# Designing a minibinder against PleD

The target was the response regulator PleD from Paeniclostridium sordellii, possibly a single domain of it: MTNLYNRKYLDYYMKKNKKHIVNNNISVILTDIDYFKNYNDSYGHIKGDKVIKEVANSIIENIKNYGIAIRYGGEEIVIVLPNTNIDEAKIIANKIQSSISEKNIEHKHSNVSDKLTISMGVYSKVYLYNDNIYSIIDNADKALYKAKSNGKNRYEIH

The starting design was a 93-residue minibinder: SDAEVSDLEFRIKLSELRIKQFKKQIVQYQALIDQLRRDGGLSPEERRRLIAQARSNKAFAKTQLAANQVENKALQPRYRVAKVEAARERAQQ

The predicted pose of the binder on its target:
Amino acid sequence: MTNLYNRKYLDYYMKKNKKHIVNNNISVILTDIDYFKNYNDSYGHIKGDKVIKEVANSIIENIKNYGIAIRYGGEEIVIVLPNTNIDEAKIIANKIQSSISEKNIEHKHSNVSDKLTISMGVYSKVYLYNDNIYSIIDNADKALYKAKSNGKNRYEIH
Amino acid sequence: SDAEVSDLEFRIKLSELRIKQFKKQIVQYQALIDQLRRDGGLSPEERRRLIAQARSNKAFAKTQLAANQVENKALQPRYRVAKVEAARERAQQ
């Protein structure tokens, strides 16, 4: 089991912190584990669950107290970073990418690498009073789609 | 270790960017407050609400600036020591 929050907590988090978020930069990083179905098919779901936990822990360690990580789907993790501009988000995304790479998790059935990799989409904007966090996540998803289309094992910015 | 050096580099670089951002935000929020005070097109209630929000944003930015400045200052000597120790370890191999 991961130490990640869920979507219900995301709604609470945004409401609780609204006064510090409104009119400030917010960044979102949406992550996805590359070829994760192939991983589960090859290594089994128990090892797949362990991998999700390792990725989640690496994300949590690298975002520190700058934001939260939400399990958004089966292997999708969204990172919400209030008071964080695009330059800061890029440094955080790079650190997460290298931290995952350094774990050297074997993935013989990935079409990208013999190691487990992740793809990420980054989106940043000034959060306005009437903004919706899910619309911001949708823009990060567009960047994630580009990362996957451009060969995976990378982040893209929208 | 090289891992420790890498982590400290990450933390220092991030704190430097955040210091730059919050310094800029403080200036920008003050300018917004000044503009709102002059805006004759707002009701008094709306003007008060927007100024209060901008003041809260400015106060938060000041707190964040100070915290990041303290962190950056504390990280610098740790980074210098970590670099020397990593170089010493490489020389001993």

The binder's first helix lay across the target's Tyr66, Glu88, Ile91 and Ile92, with Lys64 and Lys95 nearby. Its second helix faced a polar stretch from the target's Lys19 to Asn24, and both helices reached target Asn83. All structures and binding outcomes here were computed, not measured. Every edit was made to the binder, on the best design so far, called the current lead.

Round 1. Asp7 to Glu and Gln21 to Met together left the ranking about level. The longer Glu7 formed salt bridges with target Lys64 and Lys95, while Met21 traded hydrogen bonds to target Glu88 and the Asn83 backbone for packing. The effects may have cancelled, or both may have been small. Neither edit was kept.

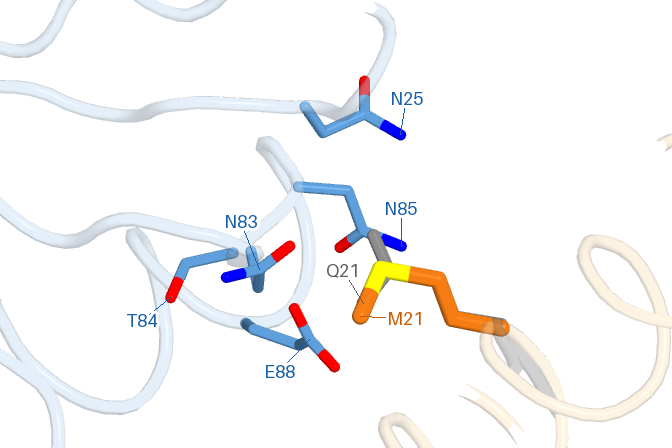
Gln21 to Met near target Asn83, Asn85 and Glu88, with the old side chain gray, the new one orange and target residues blue. Here and below, any dashes link polar atoms that lie close in one sampled model; the text counts only contacts that most of the models share.

Round 2. Ser6 to Val made no real difference to predicted affinity and was dropped. Both side chains only grazed target Lys95, so this first-helix position probably offered little surface to bury.

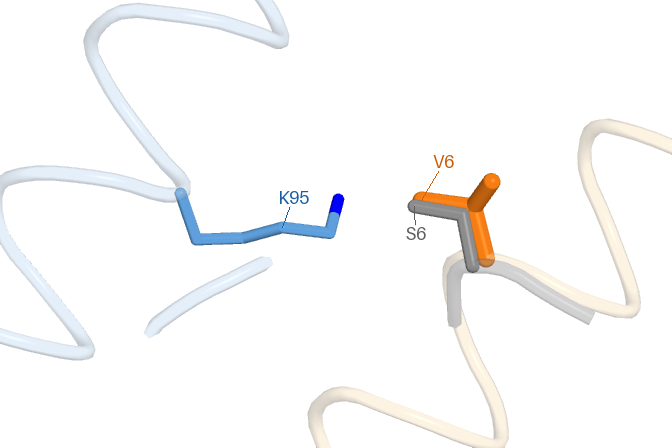
Ser6 to Val beside target Lys95.

Round 3. With Arg49 to Tyr, the design ranked about the same. Neither residue made lasting contact with the target from this spot on the second helix, although a few hydrogen bonds shifted elsewhere. The starting design remained the current lead.

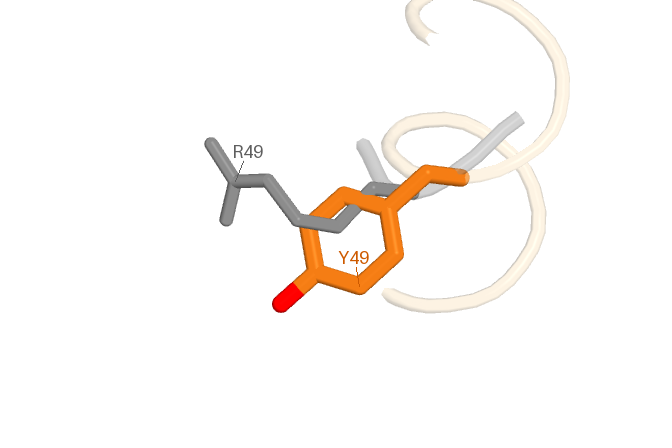
Arg49 to Tyr, with the old binder laid onto the new pose and no target residue close enough to draw.

Round 4. Gln53 to His and Ser56 to Asp ranked higher, and the pair became the current lead. Ser56 had made no steady contact, whereas Asp56 packed against target Lys19 and formed a salt bridge with it. His53 gave up glutamine's hydrogen bond to the Lys19 backbone and only brushed Lys19 and Asn23. The charge pair was a plausible benefit, but this round could not separate the edits.

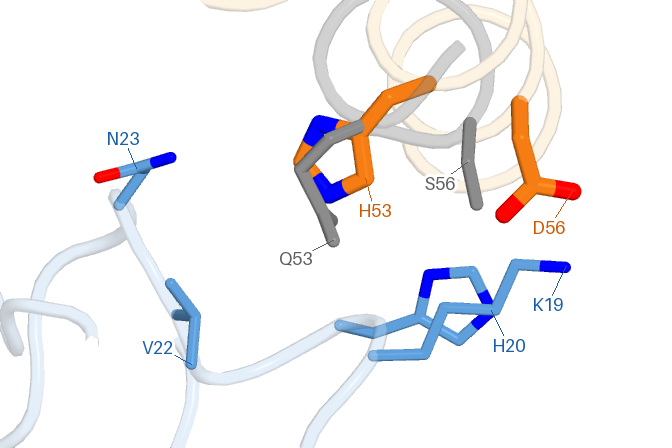
Gln53 to His and Ser56 to Asp near target Lys19, His20, Val22 and Asn23.

Round 5. Leu14 to Tyr plus Asn57 to Tyr was expected to reduce affinity sharply and was discarded. Leu14 had nestled against target Tyr66, Glu88 and Ile92, and Asn57 had hydrogen-bonded to target Asn24. The variant could not be placed reliably on the target, so its contacts were unknown. Either bulky ring might have crowded the interface.

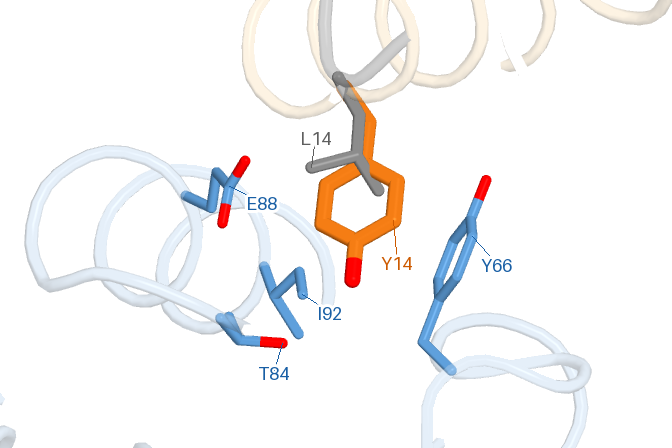
Leu14 to Tyr, laid onto the earlier design's pose, near target Tyr66, Glu88 and Ile92.

Round 6. Arg18 to Tyr ranked alongside the current lead and was not adopted. Tyrosine lost the salt bridge to target Glu88, but still packed against Tyr66 and Glu88 and hydrogen-bonded to Thr84. New contacts also appeared elsewhere. A positive charge seemed dispensable at this first-helix position.

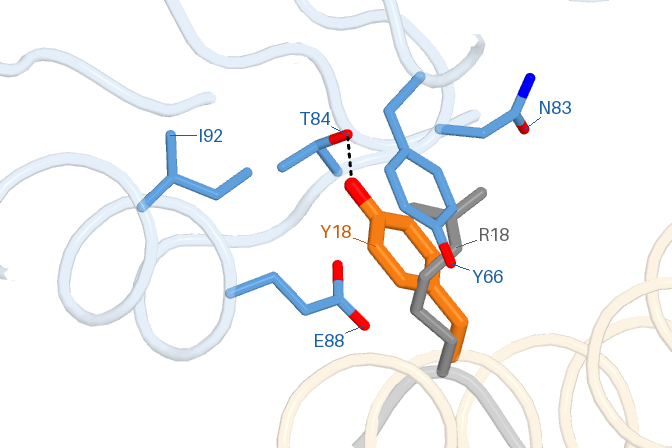
Arg18 to Tyr among target Tyr66, Asn83, Thr84 and Glu88.

Round 7. Combining Asp7 to Glu with Asp56 to Glu gave a lower-ranked design, which was set aside. Glu7 again paired with target Lys64 and Lys95, and Glu56 preserved the packing and salt bridge with target Lys19. The contacts did not explain the decline, though longer side chains can lose more freedom on binding.

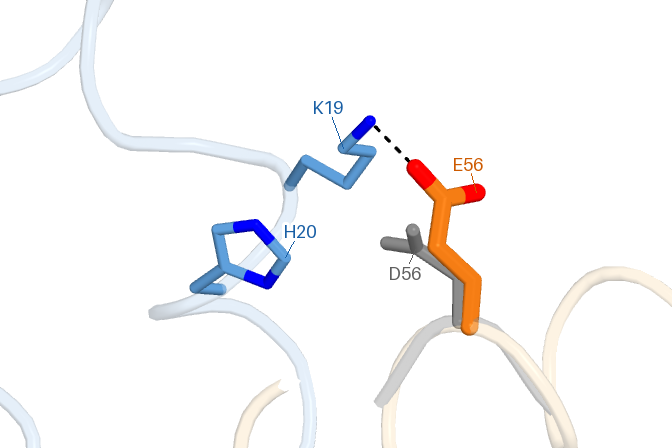
Asp56 to Glu beside target Lys19 and His20.

Round 8. His53 to Gln, a return to the starting residue, ranked lower, so histidine stayed. Histidine had lightly touched target Lys19 and Asn23, and glutamine only skimmed Asn23. This single edit showed that His53 helped the prediction with Asp56 present, although such faint contacts hardly revealed why.

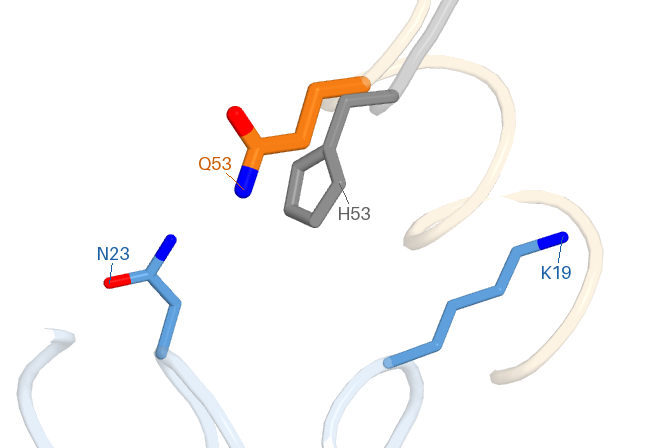
His53 to Gln near target Lys19 and Asn23.

Round 9. Leu17 to Tyr ranked far lower and was rejected. The ring met the same target residues as leucine, Asp87, Glu88 and Ile91, but the binder's neighboring Arg18 lost its packing and salt bridge with Glu88. Tyrosine may have been too large to let the first helix settle as before.

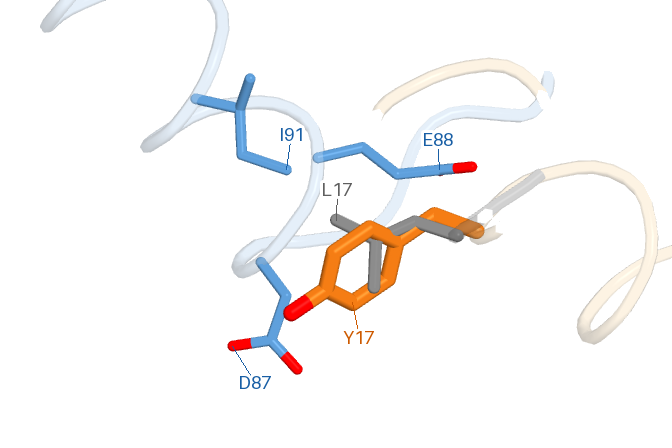
Leu17 to Tyr against target Asp87, Glu88 and Ile91.

Round 10. A large drop in affinity was expected from Arg11 to Glu with Asn57 to Tyr, and neither was carried forward. Glu11 removed a positive charge close to target Lys64, but formed no salt bridge. Tyr57 lost the hydrogen bond to target Asn24 and made only glancing contact with Lys19, Val22 and Asn23. Its presence in round 5 made Tyr57 the likelier culprit, though it was not tested alone.

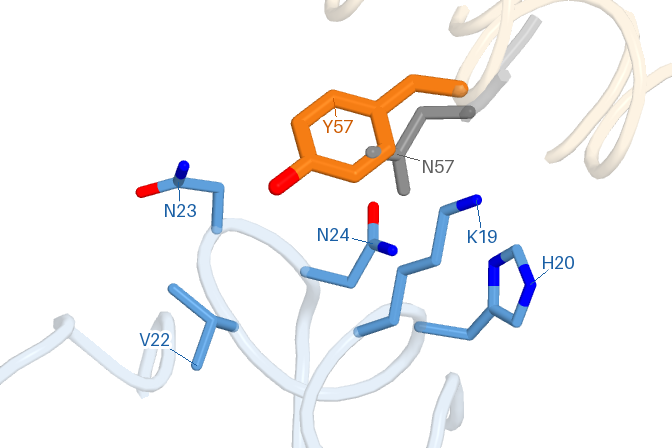
Asn57 to Tyr near target Lys19, Val22, Asn23 and Asn24.

Round 11. Leu17 to Asn and Asn57 to Tyr ranked far below the current lead, which stood. No dependable model of the complex emerged. The edits replaced both a hydrophobic partner of target Ile91 and a hydrogen-bonding partner of target Asn24, and either loss might have been enough.

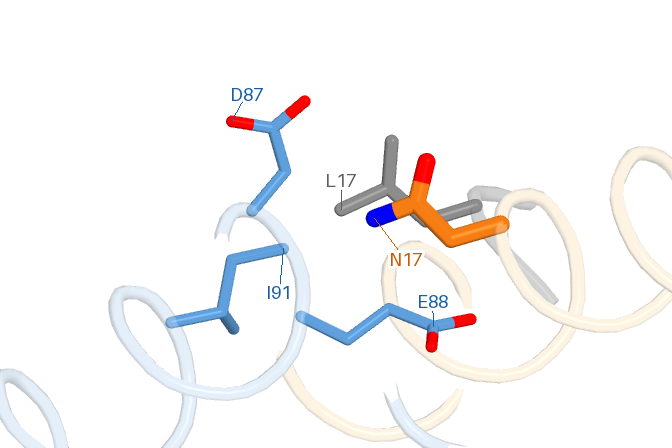
Leu17 to Asn near target Asp87, Glu88 and Ile91.

Round 12. On its own, Asn57 to Glu was expected to reduce affinity greatly, so asparagine was retained. Glutamate packed against target Lys19 and His20 and hydrogen-bonded to His20, but abandoned Asn24. The binder's Arg18 also lost its salt bridge. Together with the tyrosine variants, this suggested that position 57 needed a short, neutral group able to bond with Asn24.

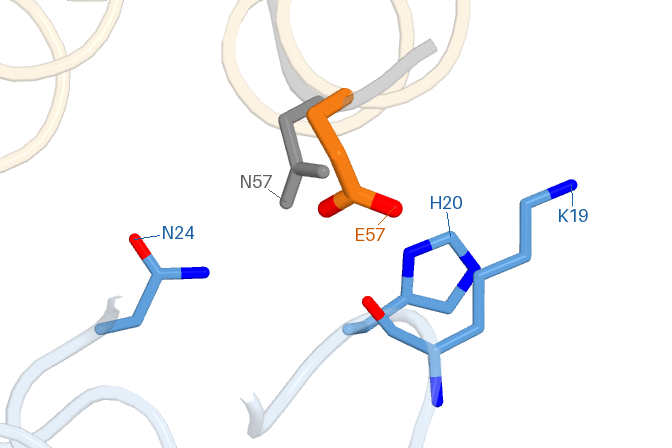
Asn57 to Glu near target Lys19, His20 and Asn24.

Round 13. The pairing of Arg18 to Phe and Gln21 to His ranked lower and was not kept. Phe18 packed much as tyrosine had, but had no hydroxyl to bond with target Thr84. His21 held a hydrogen bond to target Glu88 while losing the one to the Asn83 backbone. Thinning this polar network may have been the cost, with neither edit singled out.

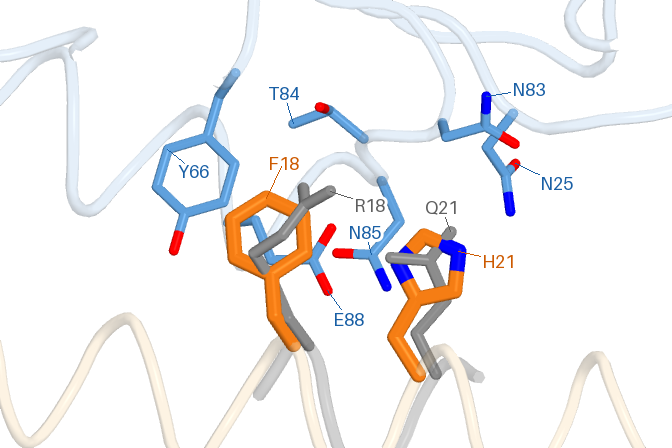
Arg18 to Phe and Gln21 to His near target Tyr66, Asn83, Thr84 and Glu88.

Round 14. Lys13 to Met with Leu17 to Ser fell far down the ranking, leaving the current lead in place. Met13 rested on target Ile91 as lysine had. Ser17 gained a hydrogen bond to target Glu88 but no longer reached Asp87 or Ile91. That lost packing was the more likely cause, in keeping with a need for leucine's size and shape.

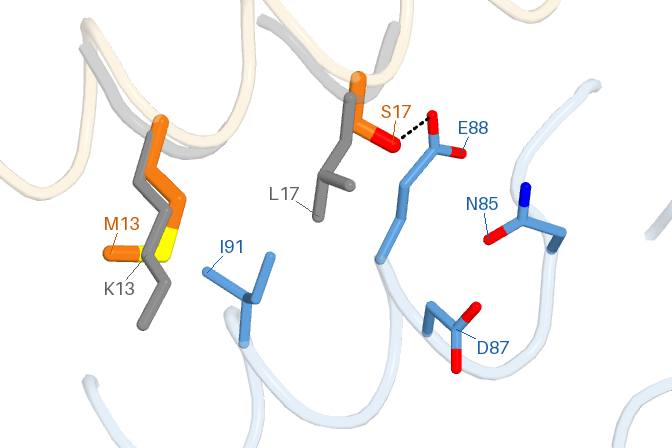
Lys13 to Met and Leu17 to Ser near target Asp87, Glu88 and Ile91.

Round 15. Phe10 to Gln and Asn57 to Leu were expected to reduce affinity steeply, and both were dropped. Phe10 had covered target Ile91, Ile92 and Lys95, whereas glutamine met only Lys95. Leu57, though close to asparagine in size, could not hydrogen-bond to target Asn24. Both losses plausibly mattered, in unknown proportion.

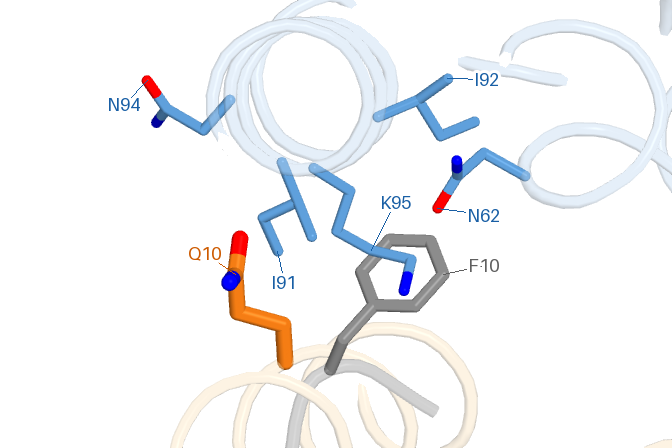
Phe10 to Gln near target Ile91, Ile92 and Lys95.

Round 16. Ala61 to His was expected to enhance affinity and became the current lead. Alanine had made no steady contact from the second helix, and histidine just reached target Asn24 and Asn83. The binder's Asn57 gained a hydrogen bond to the target's Lys19 backbone and Phe60 packed against Asn83, while Arg18 lost its salt bridge and two hydrogen bonds. The gain may have come from a better-seated second helix.

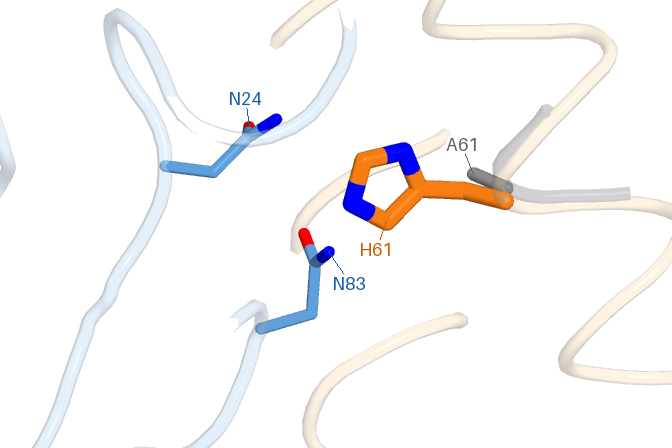
Ala61 to His beside target Asn24 and Asn83.

The best design overall carried Gln53 to His, Ser56 to Asp and Ala61 to His. It ranked far higher than the start and had a confidently predicted interface.

Its sequence was: SDAEVSDLEFRIKLSELRIKQFKKQIVQYQALIDQLRRDGGLSPEERRRLIAHARDNKAFHKTQLAANQVENKALQPRYRVAKVEAARERAQQ

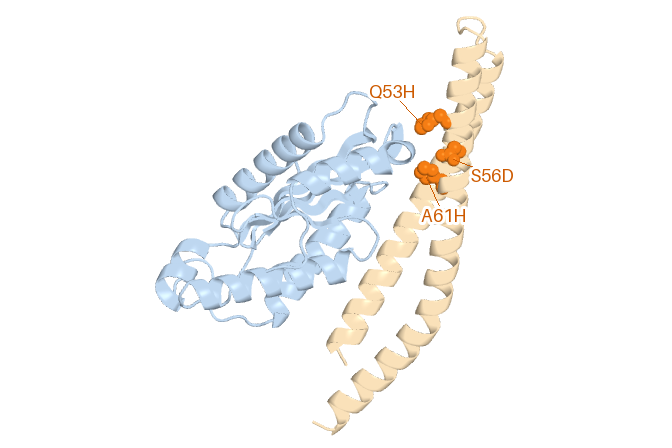
The final complex, with the target pale blue, the binder pale orange and the side chains that differ from the start as orange spheres.

For this target, the predictions favor hydrophobic binder residues at Phe10, Leu14 and Leu17, covering the surface around target Ile91 and Ile92. Leu17 has the most direct support, since the other two were changed only alongside Asn57. Near target Glu88 and Thr84, they favor Gln21 and a residue at 18 that can both pack and hydrogen-bond, either arginine or tyrosine.

On the second helix, they favor Asn57 bonding to target Asn24, histidines at 53 and 61, and probably Asp56 opposite target Lys19, with Phe60 resting on target His20 and Asn83. The edits to avoid are bulkier or small polar residues at 17 and replacements for Asn57, as every variant containing one ranked far lower. Extra salt bridges from Glu7 brought no predicted gain in either pairing tried.